User: The surface this nanobody covers is a largely helical patch of the target, where leucines and an alanine sit among acidic side chains, with an arginine in a nearby loop. The target is the YCII-related domain-containing protein from an Actinomycetes bacterium.
Target sequence: MVVTVVLGTYTAPEADVVAGLPAHLVFLEELLADGRLLTGGRNVPGDGSVLVLHGVEPNDALAVLAPDPYVTSGVVRYEVAGAFLPGMLAPGLAEVLGDAS
Starting nanobody sequence: QVQLVESGGGLVQPGGSLRLSCAASGSDVGDNTMGWYRQAPGKQRELVAHIFSTGRIRYADSVKGRFTISRDNAKNTVYLQMNSLKPEDTAVYYCNEKRFSRGGYDGGYIYLYSSWGQGTQVTVSS

In silico complex, binder last:
């Protein structure tokens, strides 16, 4: 299945990012629970985030993320960075990405 | 310790209906992601339905329009209403609870944990 990489850019002050985090995490937990989110986190500069989606086509990614409270409150803007079919896997990832989904 | 106990499985003819129940203890079904999974012989366990803590619901494509997940927070119970059953629905059905906790070396990671029931057999056969 496809893996789609999404970049988030914070469009609000850090205080709003911190205040919105609990609701944002509840939304991410839903995607994690049904396997549409593999991982994500704050980017290294700290001014945004990275989300790694599974089984979500690049053209559908923003629609899947639209209900994110960060999006609806104007805290983050998401952009698709790219998508790929997993071909080279570290030990244990095959169960996560393909054979266990 | 979370315990999940499924009931309501059985033998039913094609086109029939069953209602599965999952009684939970040690957690509140309204606070967690609850779900139903199924496993047919020789196949991997697959998602049937989730009901999220927010009340949002997601179904597998193969059951949309035929199955309905719901919960009763007062009884701490989750249900799966299965209508228009097909032989392909034959499986052991498992209740699942997904919990999230912060962990890792410095508490910087969010971890997914699952609790599972023992399962209830559903057989759709003429």
């Amino acid at each position: 299945m496809v893996v789609t990489v999404v970049l988030g850019t914070y469009t609000a002050p850090e205080a709003d990012v911190v205040a919105g985090l609990p609701a944002h995490l509840v939304f991410l937990e839903e995607l994690l629970a049904d396997g549409r989110l593999l991982t994500g986190g704050r980017n290294v500069p700290g001014d945004g985030s990275v989300l790694v989606l599974h089984g979500v086509e690049p053209n559908d990614a923003l629609a899947v993320l639209a209900p994110d409270p960060y999006v609806t409150s104007g805290v983050v803007r998401y952009e698709v960075a790219g998508a790929f079919l997993p071909g080279m896997l570290a030990p244990g990832l095959a169960e996560v990405l393909g054979d266990a989904s | 310790q979370v315990q999940l106990v499924e009931s309501g499985g059985g033998l039913v003819q094609p086109g029939g209906s069953l209602r599965l129940s999952c009684a939970a203890s040690g957690s509140d079904v309204g606070d967690n992601t609850m779900g139903w999974y199924r496993q047919a012989p020789g196949k991997q366990r697959e998602l049937v339905a989730h009901i999220f803590s927010t009340g949002r619901i997601r179904y597998a494509d193969s059951v949309k329009g035929r199955f309905t997940i719901s919960r009763d927070n007062a009884k701490n119970t989750v249900y799966l209403q299965m209508n228009s059953l097909k032989p392909e629905d034959t499986a052991v059905y498992y209740c699942n609870e997904k919990r999230f906790s912060r962990g890792g070396y410095d508490g910087g990671y969010i971890y997914l944990y699952s609790s599972w029931g023992q399962g209830t057999q559903v057989t759709v056969s003429s």
How does the starting design meet that patch?

Model: Through its second and third binding loops, numbering each chain sequentially. In the second, His50 lies against the target's Ala33 and Asp34, Phe52 against Glu30, and Thr54 hydrogen-bonds to Glu30. Arg56 forms a salt bridge with Glu30, and Arg58 forms one with Asp34 while sitting near the target's Arg36. In the third, Lys98 contacts Ala33, Phe100 contacts Glu29 and Leu32, Ile110 contacts Leu25, and Leu112 contacts Leu32. The structures are models, and every verdict here comes from computed interface scores, not measured binding.

User: Take the mutant with His50 to Met and Leu112 to Met. What happens?

Model: His50 touches the target's Ala33 and Asp34, and Leu112 touches Leu32. With both swaps, the mutant is expected to be a stronger binder, and it becomes the baseline. Both methionines keep those contacts, while the binder's Ile110 now also reaches Leu32. Flexible, nonpolar methionine probably suits this greasy surface, though the swaps aren't separated.

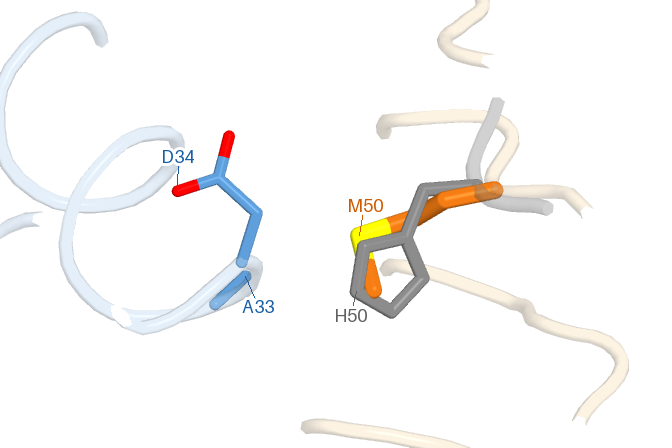
His50 to Met beside the target's Ala33 and Asp34, with the old side chain gray, the new one orange and the target's residues blue. These views use one predicted model apiece and draw its polar contacts as dashes; the description keeps to bonds found in a majority of the models.

User: Next, Phe52 to Val. Phe52 rests on the target's Glu30, so does a smaller side chain serve there?

Model: Predicted affinity decreases, and the baseline stays. Val52 makes no lasting contact with the target. The likely reason is size: valine is too short to replace the aromatic ring's contact with Glu30.

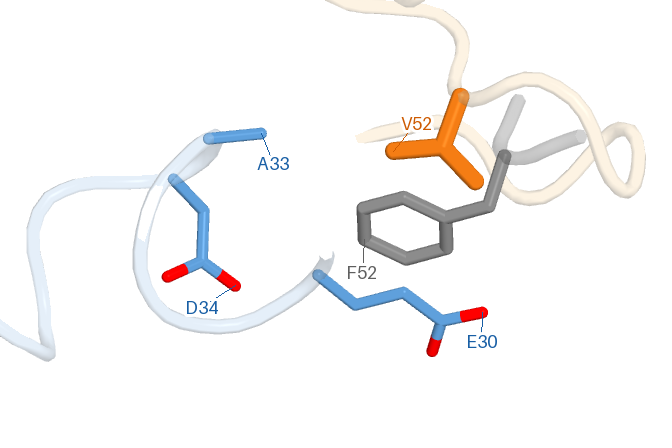
Phe52 to Val, with the target's Glu30, Ala33 and Asp34.

User: And Phe52 to Tyr, at the same spot over Glu30?

Model: The predicted effect is positive, so Tyr52 joins the baseline. It keeps the contact with the target's Glu30 and adds contact and a hydrogen bond with Asp34. Tyrosine keeps the ring and brings a hydroxyl, which plausibly explains the gain beside an acidic residue.

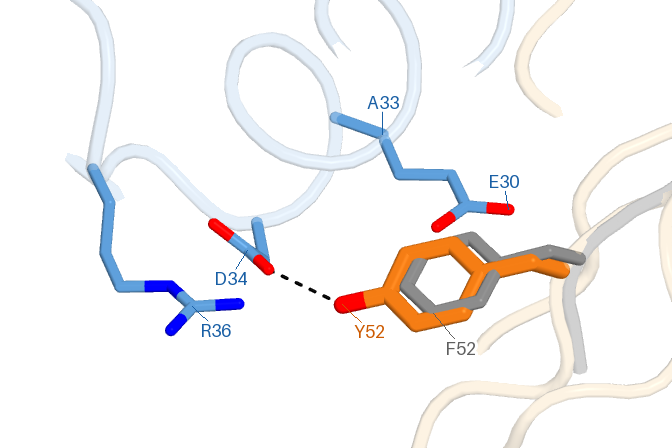
Phe52 to Tyr, with the target's Glu30, Ala33, Asp34 and Arg36.

User: What about Arg58 to Ala? That removes a positive charge close to the target's own Arg36.

Model: Arg58 also lies against Asp34 as well as Arg36. The mutant is expected to be a weaker binder, and the baseline is unchanged. Ala58 has no steady contact with the target. Losing the long side chain and its charge near Asp34 probably costs more than relieving the like charges gains.

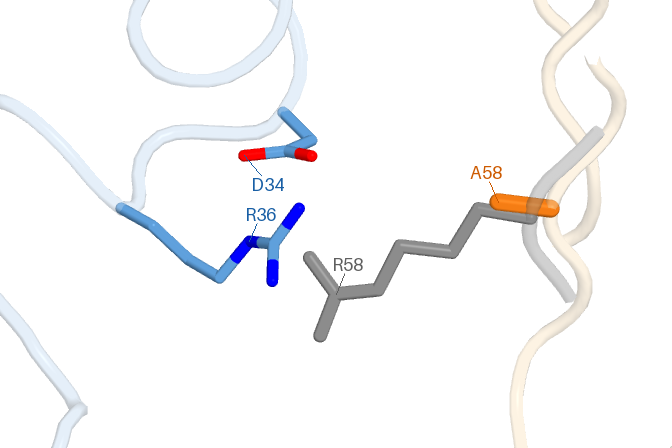
Arg58 to Ala, with the target's Asp34 and Arg36.

User: Now a triple mutant: Tyr109 to Trp, Ile110 to Leu and Ser114 to Asp.

Model: Only Ile110 touches the target beforehand, at Leu25, Glu29 and Leu32. Predicted affinity decreases sharply, so the baseline holds. Leu110 keeps Glu29 and Leu32 but trades Leu25 for Leu28, while Trp109 and Asp114 make no steady contact. That shift alone doesn't explain so large a drop, and the swaps can't be told apart.

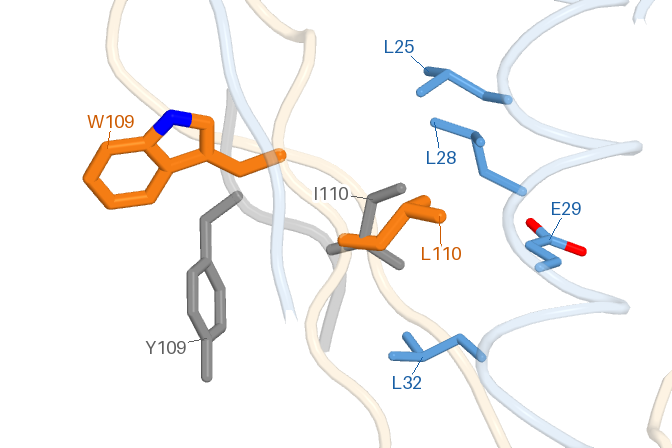
Ile110 to Leu and Tyr109 to Trp, with the target's Leu25, Leu28, Glu29 and Leu32.

User: Suppose Met50 becomes Tyr, Lys98 becomes Trp and Phe100 becomes Gln. What do the originals touch?

Model: Met50 contacts the target's Ala33 and Asp34, Lys98 contacts Ala33, and Phe100 contacts Glu29, Leu32 and Ala33. The predicted effect is strongly negative, and the baseline remains. The model can't place this mutant reliably, so there are no new contacts to interpret. Polar glutamine in place of a greasy ring may contribute, but nothing isolates it.

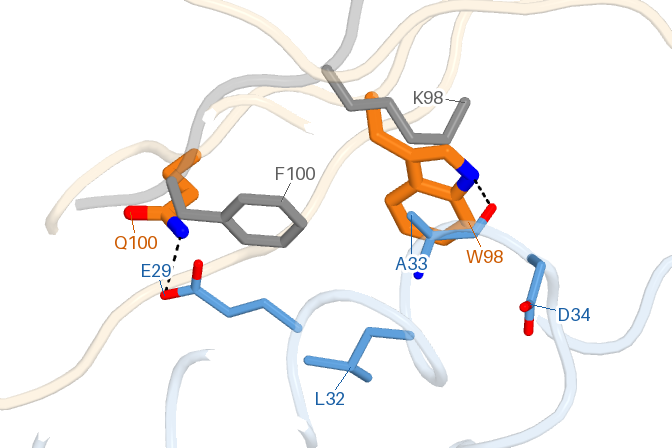
Phe100 to Gln and Lys98 to Trp, with the target's Glu29, Leu32, Ala33 and Asp34.

User: Try Phe100 to Arg with Arg102 to Trp. Arg102 currently touches the target's Leu25 and forms a salt bridge with Glu29.

Model: This mutant is expected to be a much weaker binder, and the baseline stays. Arg100 gains a salt bridge with Glu29 but gives up Leu32 and Ala33, which Phe100 covers. Trp102 keeps Leu25 without the salt bridge, and the binder's Thr33 newly touches the target's Ala33. Charge has largely moved from one position to the other, probably at the expense of greasy contact.

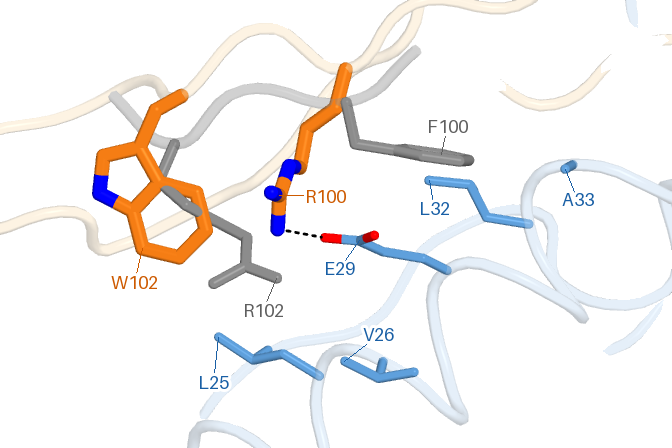
Phe100 to Arg and Arg102 to Trp, with the target's Leu25, Val26, Glu29, Leu32 and Ala33.

User: How about Tyr52 to His, Phe100 to Glu and Ile110 to Leu together?

Model: Tyr52 contacts the target's Glu30 and hydrogen-bonds to Asp34, Phe100 covers Glu29, Leu32 and Ala33, and Ile110 reaches Leu25, Glu29 and Leu32. Predicted affinity drops heavily, leaving the baseline in place. No placement is trustworthy enough to read contacts from. A negative Glu100 would suit this acidic patch poorly, but its share of the loss is unknown.

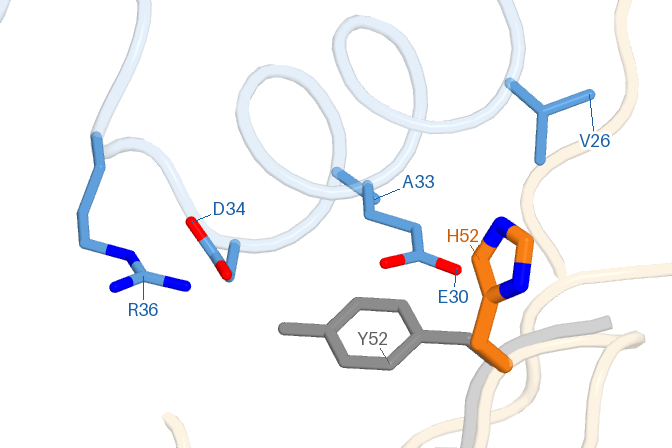
Tyr52 to His, laid onto the baseline's pose, with the target's Val26, Glu30, Ala33, Asp34 and Arg36.

User: Ile110 to Val, paired with Tyr111 to Arg. Does trimming position 110 matter?

Model: Ile110 touches the target's Leu25, Glu29 and Leu32, and Tyr111 has no steady contact. The pair is expected to bind more strongly, and both swaps enter the baseline. Val110 keeps all of Ile110's contacts, Arg111 still touches nothing steadily, and the binder's Leu47 gains Asp34. These small changes don't clearly explain the gain, nor show which swap brings it.

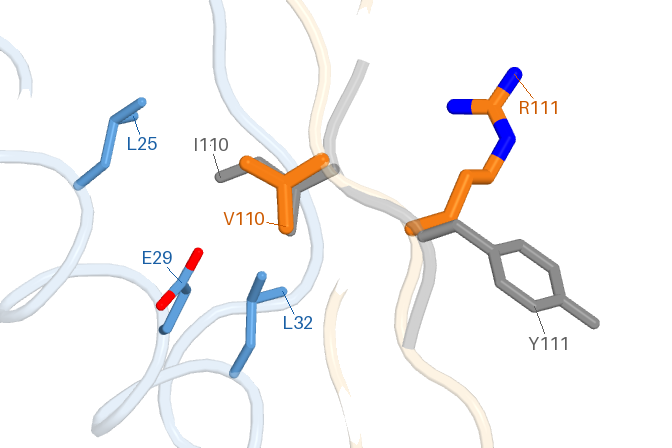
Ile110 to Val and Tyr111 to Arg, with the target's Leu25, Glu29 and Leu32.

User: Next, Tyr52 to Asn and Phe100 to Ser, two smaller polar side chains.

Model: Tyr52 holds Glu30 and Asp34, and Phe100 holds Glu29, Leu32 and Ala33. The predicted effect is strongly negative, so the baseline is kept. Asn52 hydrogen-bonds to Glu30 but loses Asp34, and Ser100 hydrogen-bonds to Glu29 but loses Leu32 and Ala33. Thr33, Arg56 and Met112 of the binder pick up contacts with the target's Ala33, Glu30 and Glu29, while Leu47 loses Asp34 and Arg58 loses Arg36. The new hydrogen bonds probably don't repay the lost ring contacts.

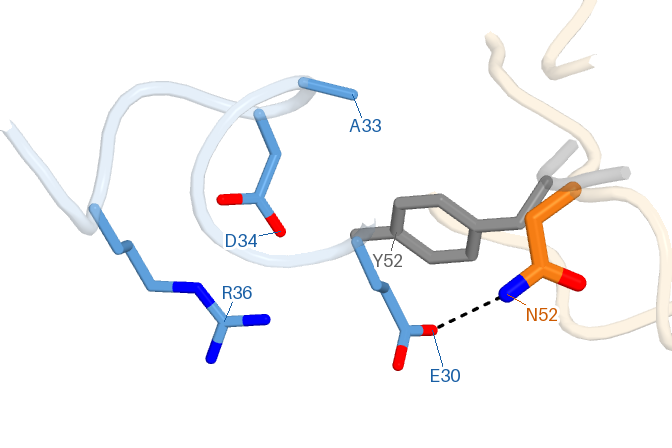
Tyr52 to Asn, with the target's Glu30, Ala33, Asp34 and Arg36.

User: Phe100 to Lys and Arg102 to Asn: can a positive charge at 100 stand in for the one at 102?

Model: Arg102 has its salt bridge with Glu29 and contact with Leu25, while Phe100 spans Glu29, Leu32 and Ala33. Predicted affinity decreases, and the baseline stands. Lys100 does form a salt bridge with Glu29, but Leu32 and Ala33 are lost, and Asn102 touches nothing steadily. Met112 gains Glu29, and Leu47 loses Asp34. Again, the charge seems not to make up for lost nonpolar contact.

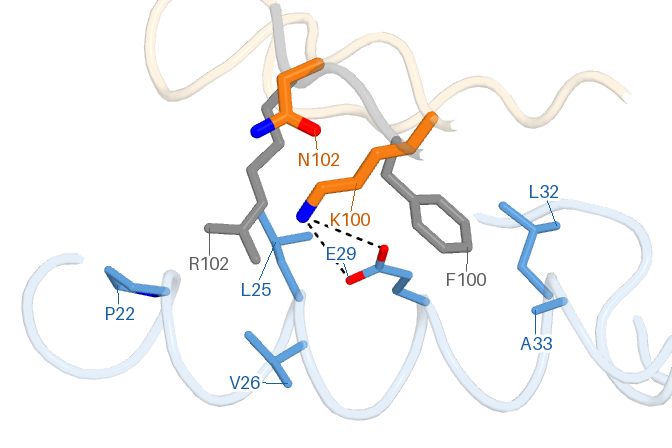
Phe100 to Lys and Arg102 to Asn, with the target's Pro22, Leu25, Val26, Glu29, Leu32 and Ala33.

User: And Phe100 to His, Arg102 to Asn and Asp106 to Ser?

Model: Phe100 and Arg102 have the contacts just described, and Asp106 only grazes the target's Leu21. The mutant is expected to be a far weaker binder, so the baseline doesn't move. His100 keeps Glu29 but not Leu32 or Ala33, and neither Asn102 nor Ser106 has a steady contact. The binder's Thr33 gains Ala33, and Leu47 loses Asp34. Lost greasy contact at 100 and lost charge at 102 could both contribute.

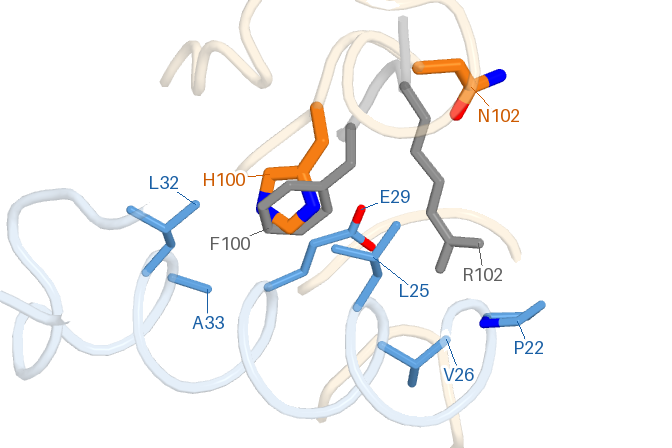
Phe100 to His and Arg102 to Asn, with the target's Pro22, Leu25, Val26, Glu29, Leu32 and Ala33.

User: Asp28 to Asn, Gly103 to Ser and Tyr105 to Pro. Do any of these positions touch the target?

Model: None does so steadily. Predicted affinity increases, and all three swaps join the baseline. The new residues don't touch the target either, and Val110 even loses Leu32. The contacts don't explain this gain, and no single swap can be credited.

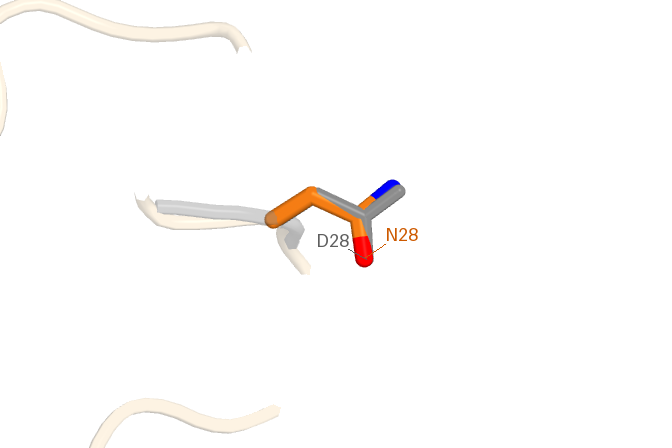
Asp28 to Asn, with no target residue close enough to be drawn.

User: Now Tyr52 to Met, Lys98 to Tyr and Arg102 to Trp.

Model: Tyr52 serves Glu30 and Asp34, Lys98 touches Ala33, and Arg102 holds Leu25 and Glu29. The predicted effect is strongly negative, and the baseline remains. This mutant has no dependable placement, so its contacts can't be read. The swaps do remove two positive charges facing an acidic surface, a plausible but unisolated cost.

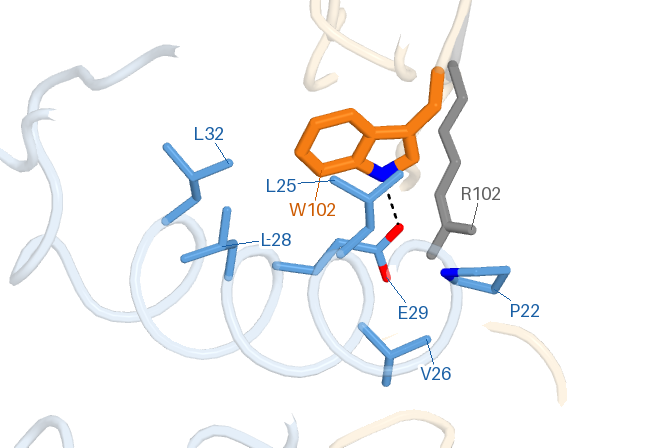
Arg102 to Trp, with the target's Pro22, Leu25, Val26, Leu28, Glu29 and Leu32.

User: Lys98 to Tyr again, this time with Val110 to Ala?

Model: Lys98 touches the target's Ala33, and Val110 touches Leu25 and Glu29. Together the swaps are expected to make a much weaker binder, and the baseline is unchanged. Tyr98 still contacts Ala33, but Ala110 loses Leu25 and only just reaches Glu29. Alanine is probably too small here, though the loss of lysine's charge may also count.

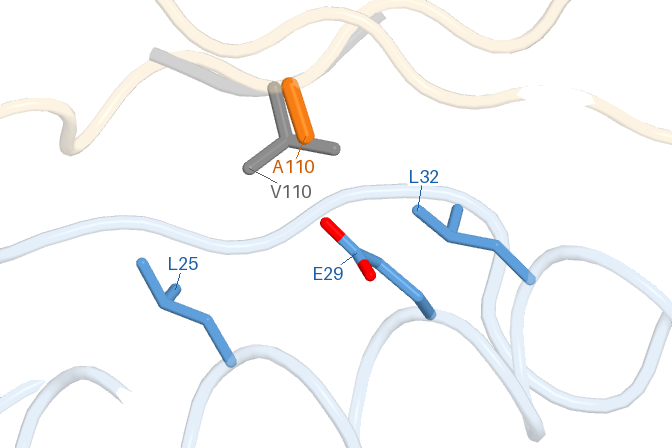
Val110 to Ala, with the target's Leu25, Glu29 and Leu32.

User: Phe100 to Glu, alone?

Model: Phe100 covers Glu29, Leu32 and Ala33. Predicted affinity decreases, and the baseline stays. Glu100 remains against Glu29, now with like charges close together, and loses Leu32 and Ala33. Repulsion and lost nonpolar contact are both likely causes, and here no other swap clouds the result.

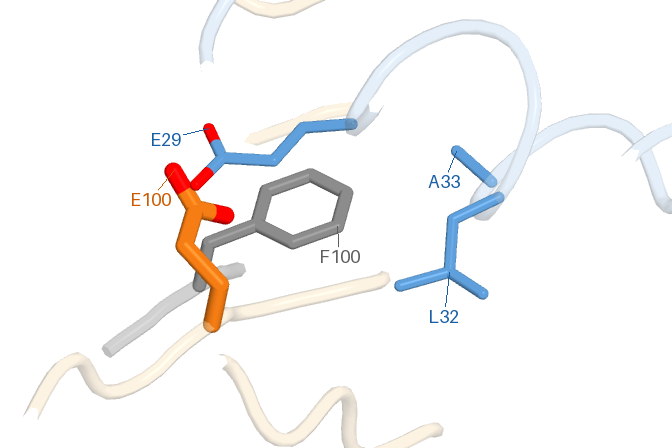
Phe100 to Glu, with the target's Glu29, Leu32 and Ala33.

User: Tyr52 to Arg with Asp106 to Phe: a charge facing Asp34, and a ring where Asp106 only brushes Leu21?

Model: Tyr52 already contacts Glu30 and hydrogen-bonds to Asp34. The pair is expected to bind far more weakly, and the baseline holds. Arg52 keeps Glu30 and forms a salt bridge with Asp34, but sits near the target's Arg36, and Phe106 reaches Val18. Elsewhere, Gln44 loses Gly98, Leu47 loses Asp34 and Arg58 loses Arg36. Crowding of positive charge near Arg36 may contribute, though Phe106 could be equally responsible.

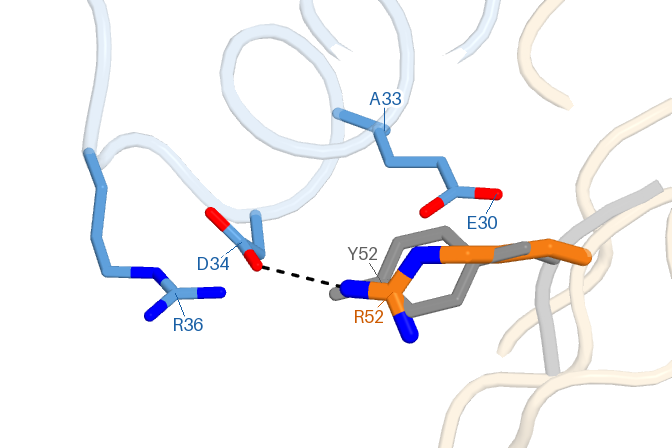
Tyr52 to Arg, with the target's Glu30, Ala33, Asp34 and Arg36.

User: Which design is the overall best, and how does it compare with the start?

Model: It is the baseline completed by Asn28, Ser103 and Pro105, which also carries Met50, Tyr52, Val110, Arg111 and Met112. Its predicted affinity is much higher than the starting design's, and its modelled interface is confident.
Final nanobody sequence: QVQLVESGGGLVQPGGSLRLSCAASGSNVGDNTMGWYRQAPGKQRELVAMIYSTGRIRYADSVKGRFTISRDNAKNTVYLQMNSLKPEDTAVYYCNEKRFSRSGPDGGYVRMYSSWGQGTQVTVSS

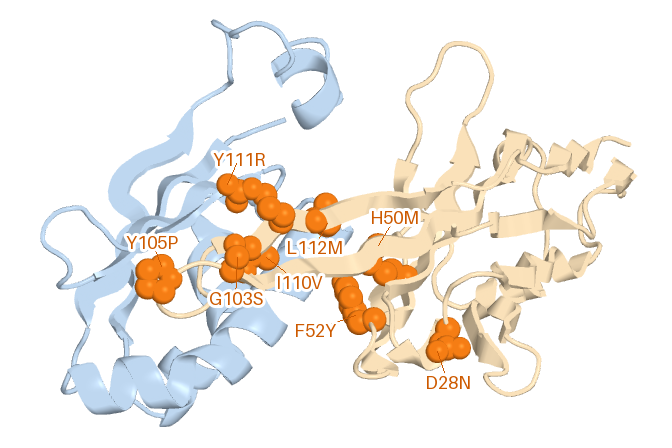
The whole final complex, target pale blue and binder pale orange, with the side chains that differ from the start as orange spheres.

User: So what does this target want from a binder?

Model: The predictions favor greasy contact framed by positive charge. Position 100 wants phenylalanine over Leu32 and Ala33: every replacement tried there accompanies a loss, and glutamate loses on its own. A salt bridge with Glu29 doesn't rescue lysine or arginine in the combinations tried.

Position 52 favors tyrosine, which serves both Glu30 and Asp34; valine alone is too small. Position 58 needs its arginine near Asp34, since alanine alone is worse. Arg56 and Thr54, never varied, engage Glu30 in the final model.

Other lessons are less certain. Methionines at 50 and 112 suit the patch around Ala33, Asp34 and Leu32, but were tested together. At 110, valine appears in a gain, while leucine and alanine appear only in losses, always with other swaps. Keeping Lys98 near Ala33 and Arg102 beside Leu25 and Glu29 looks prudent, because their replacements also appear only in losing combinations.

Avoid adding negative charge against the acidic helix, or giving up nonpolar contact for a lone polar one. Positions away from the interface may matter too, as the gain with Asn28, Ser103 and Pro105 suggests, but the contacts don't say why.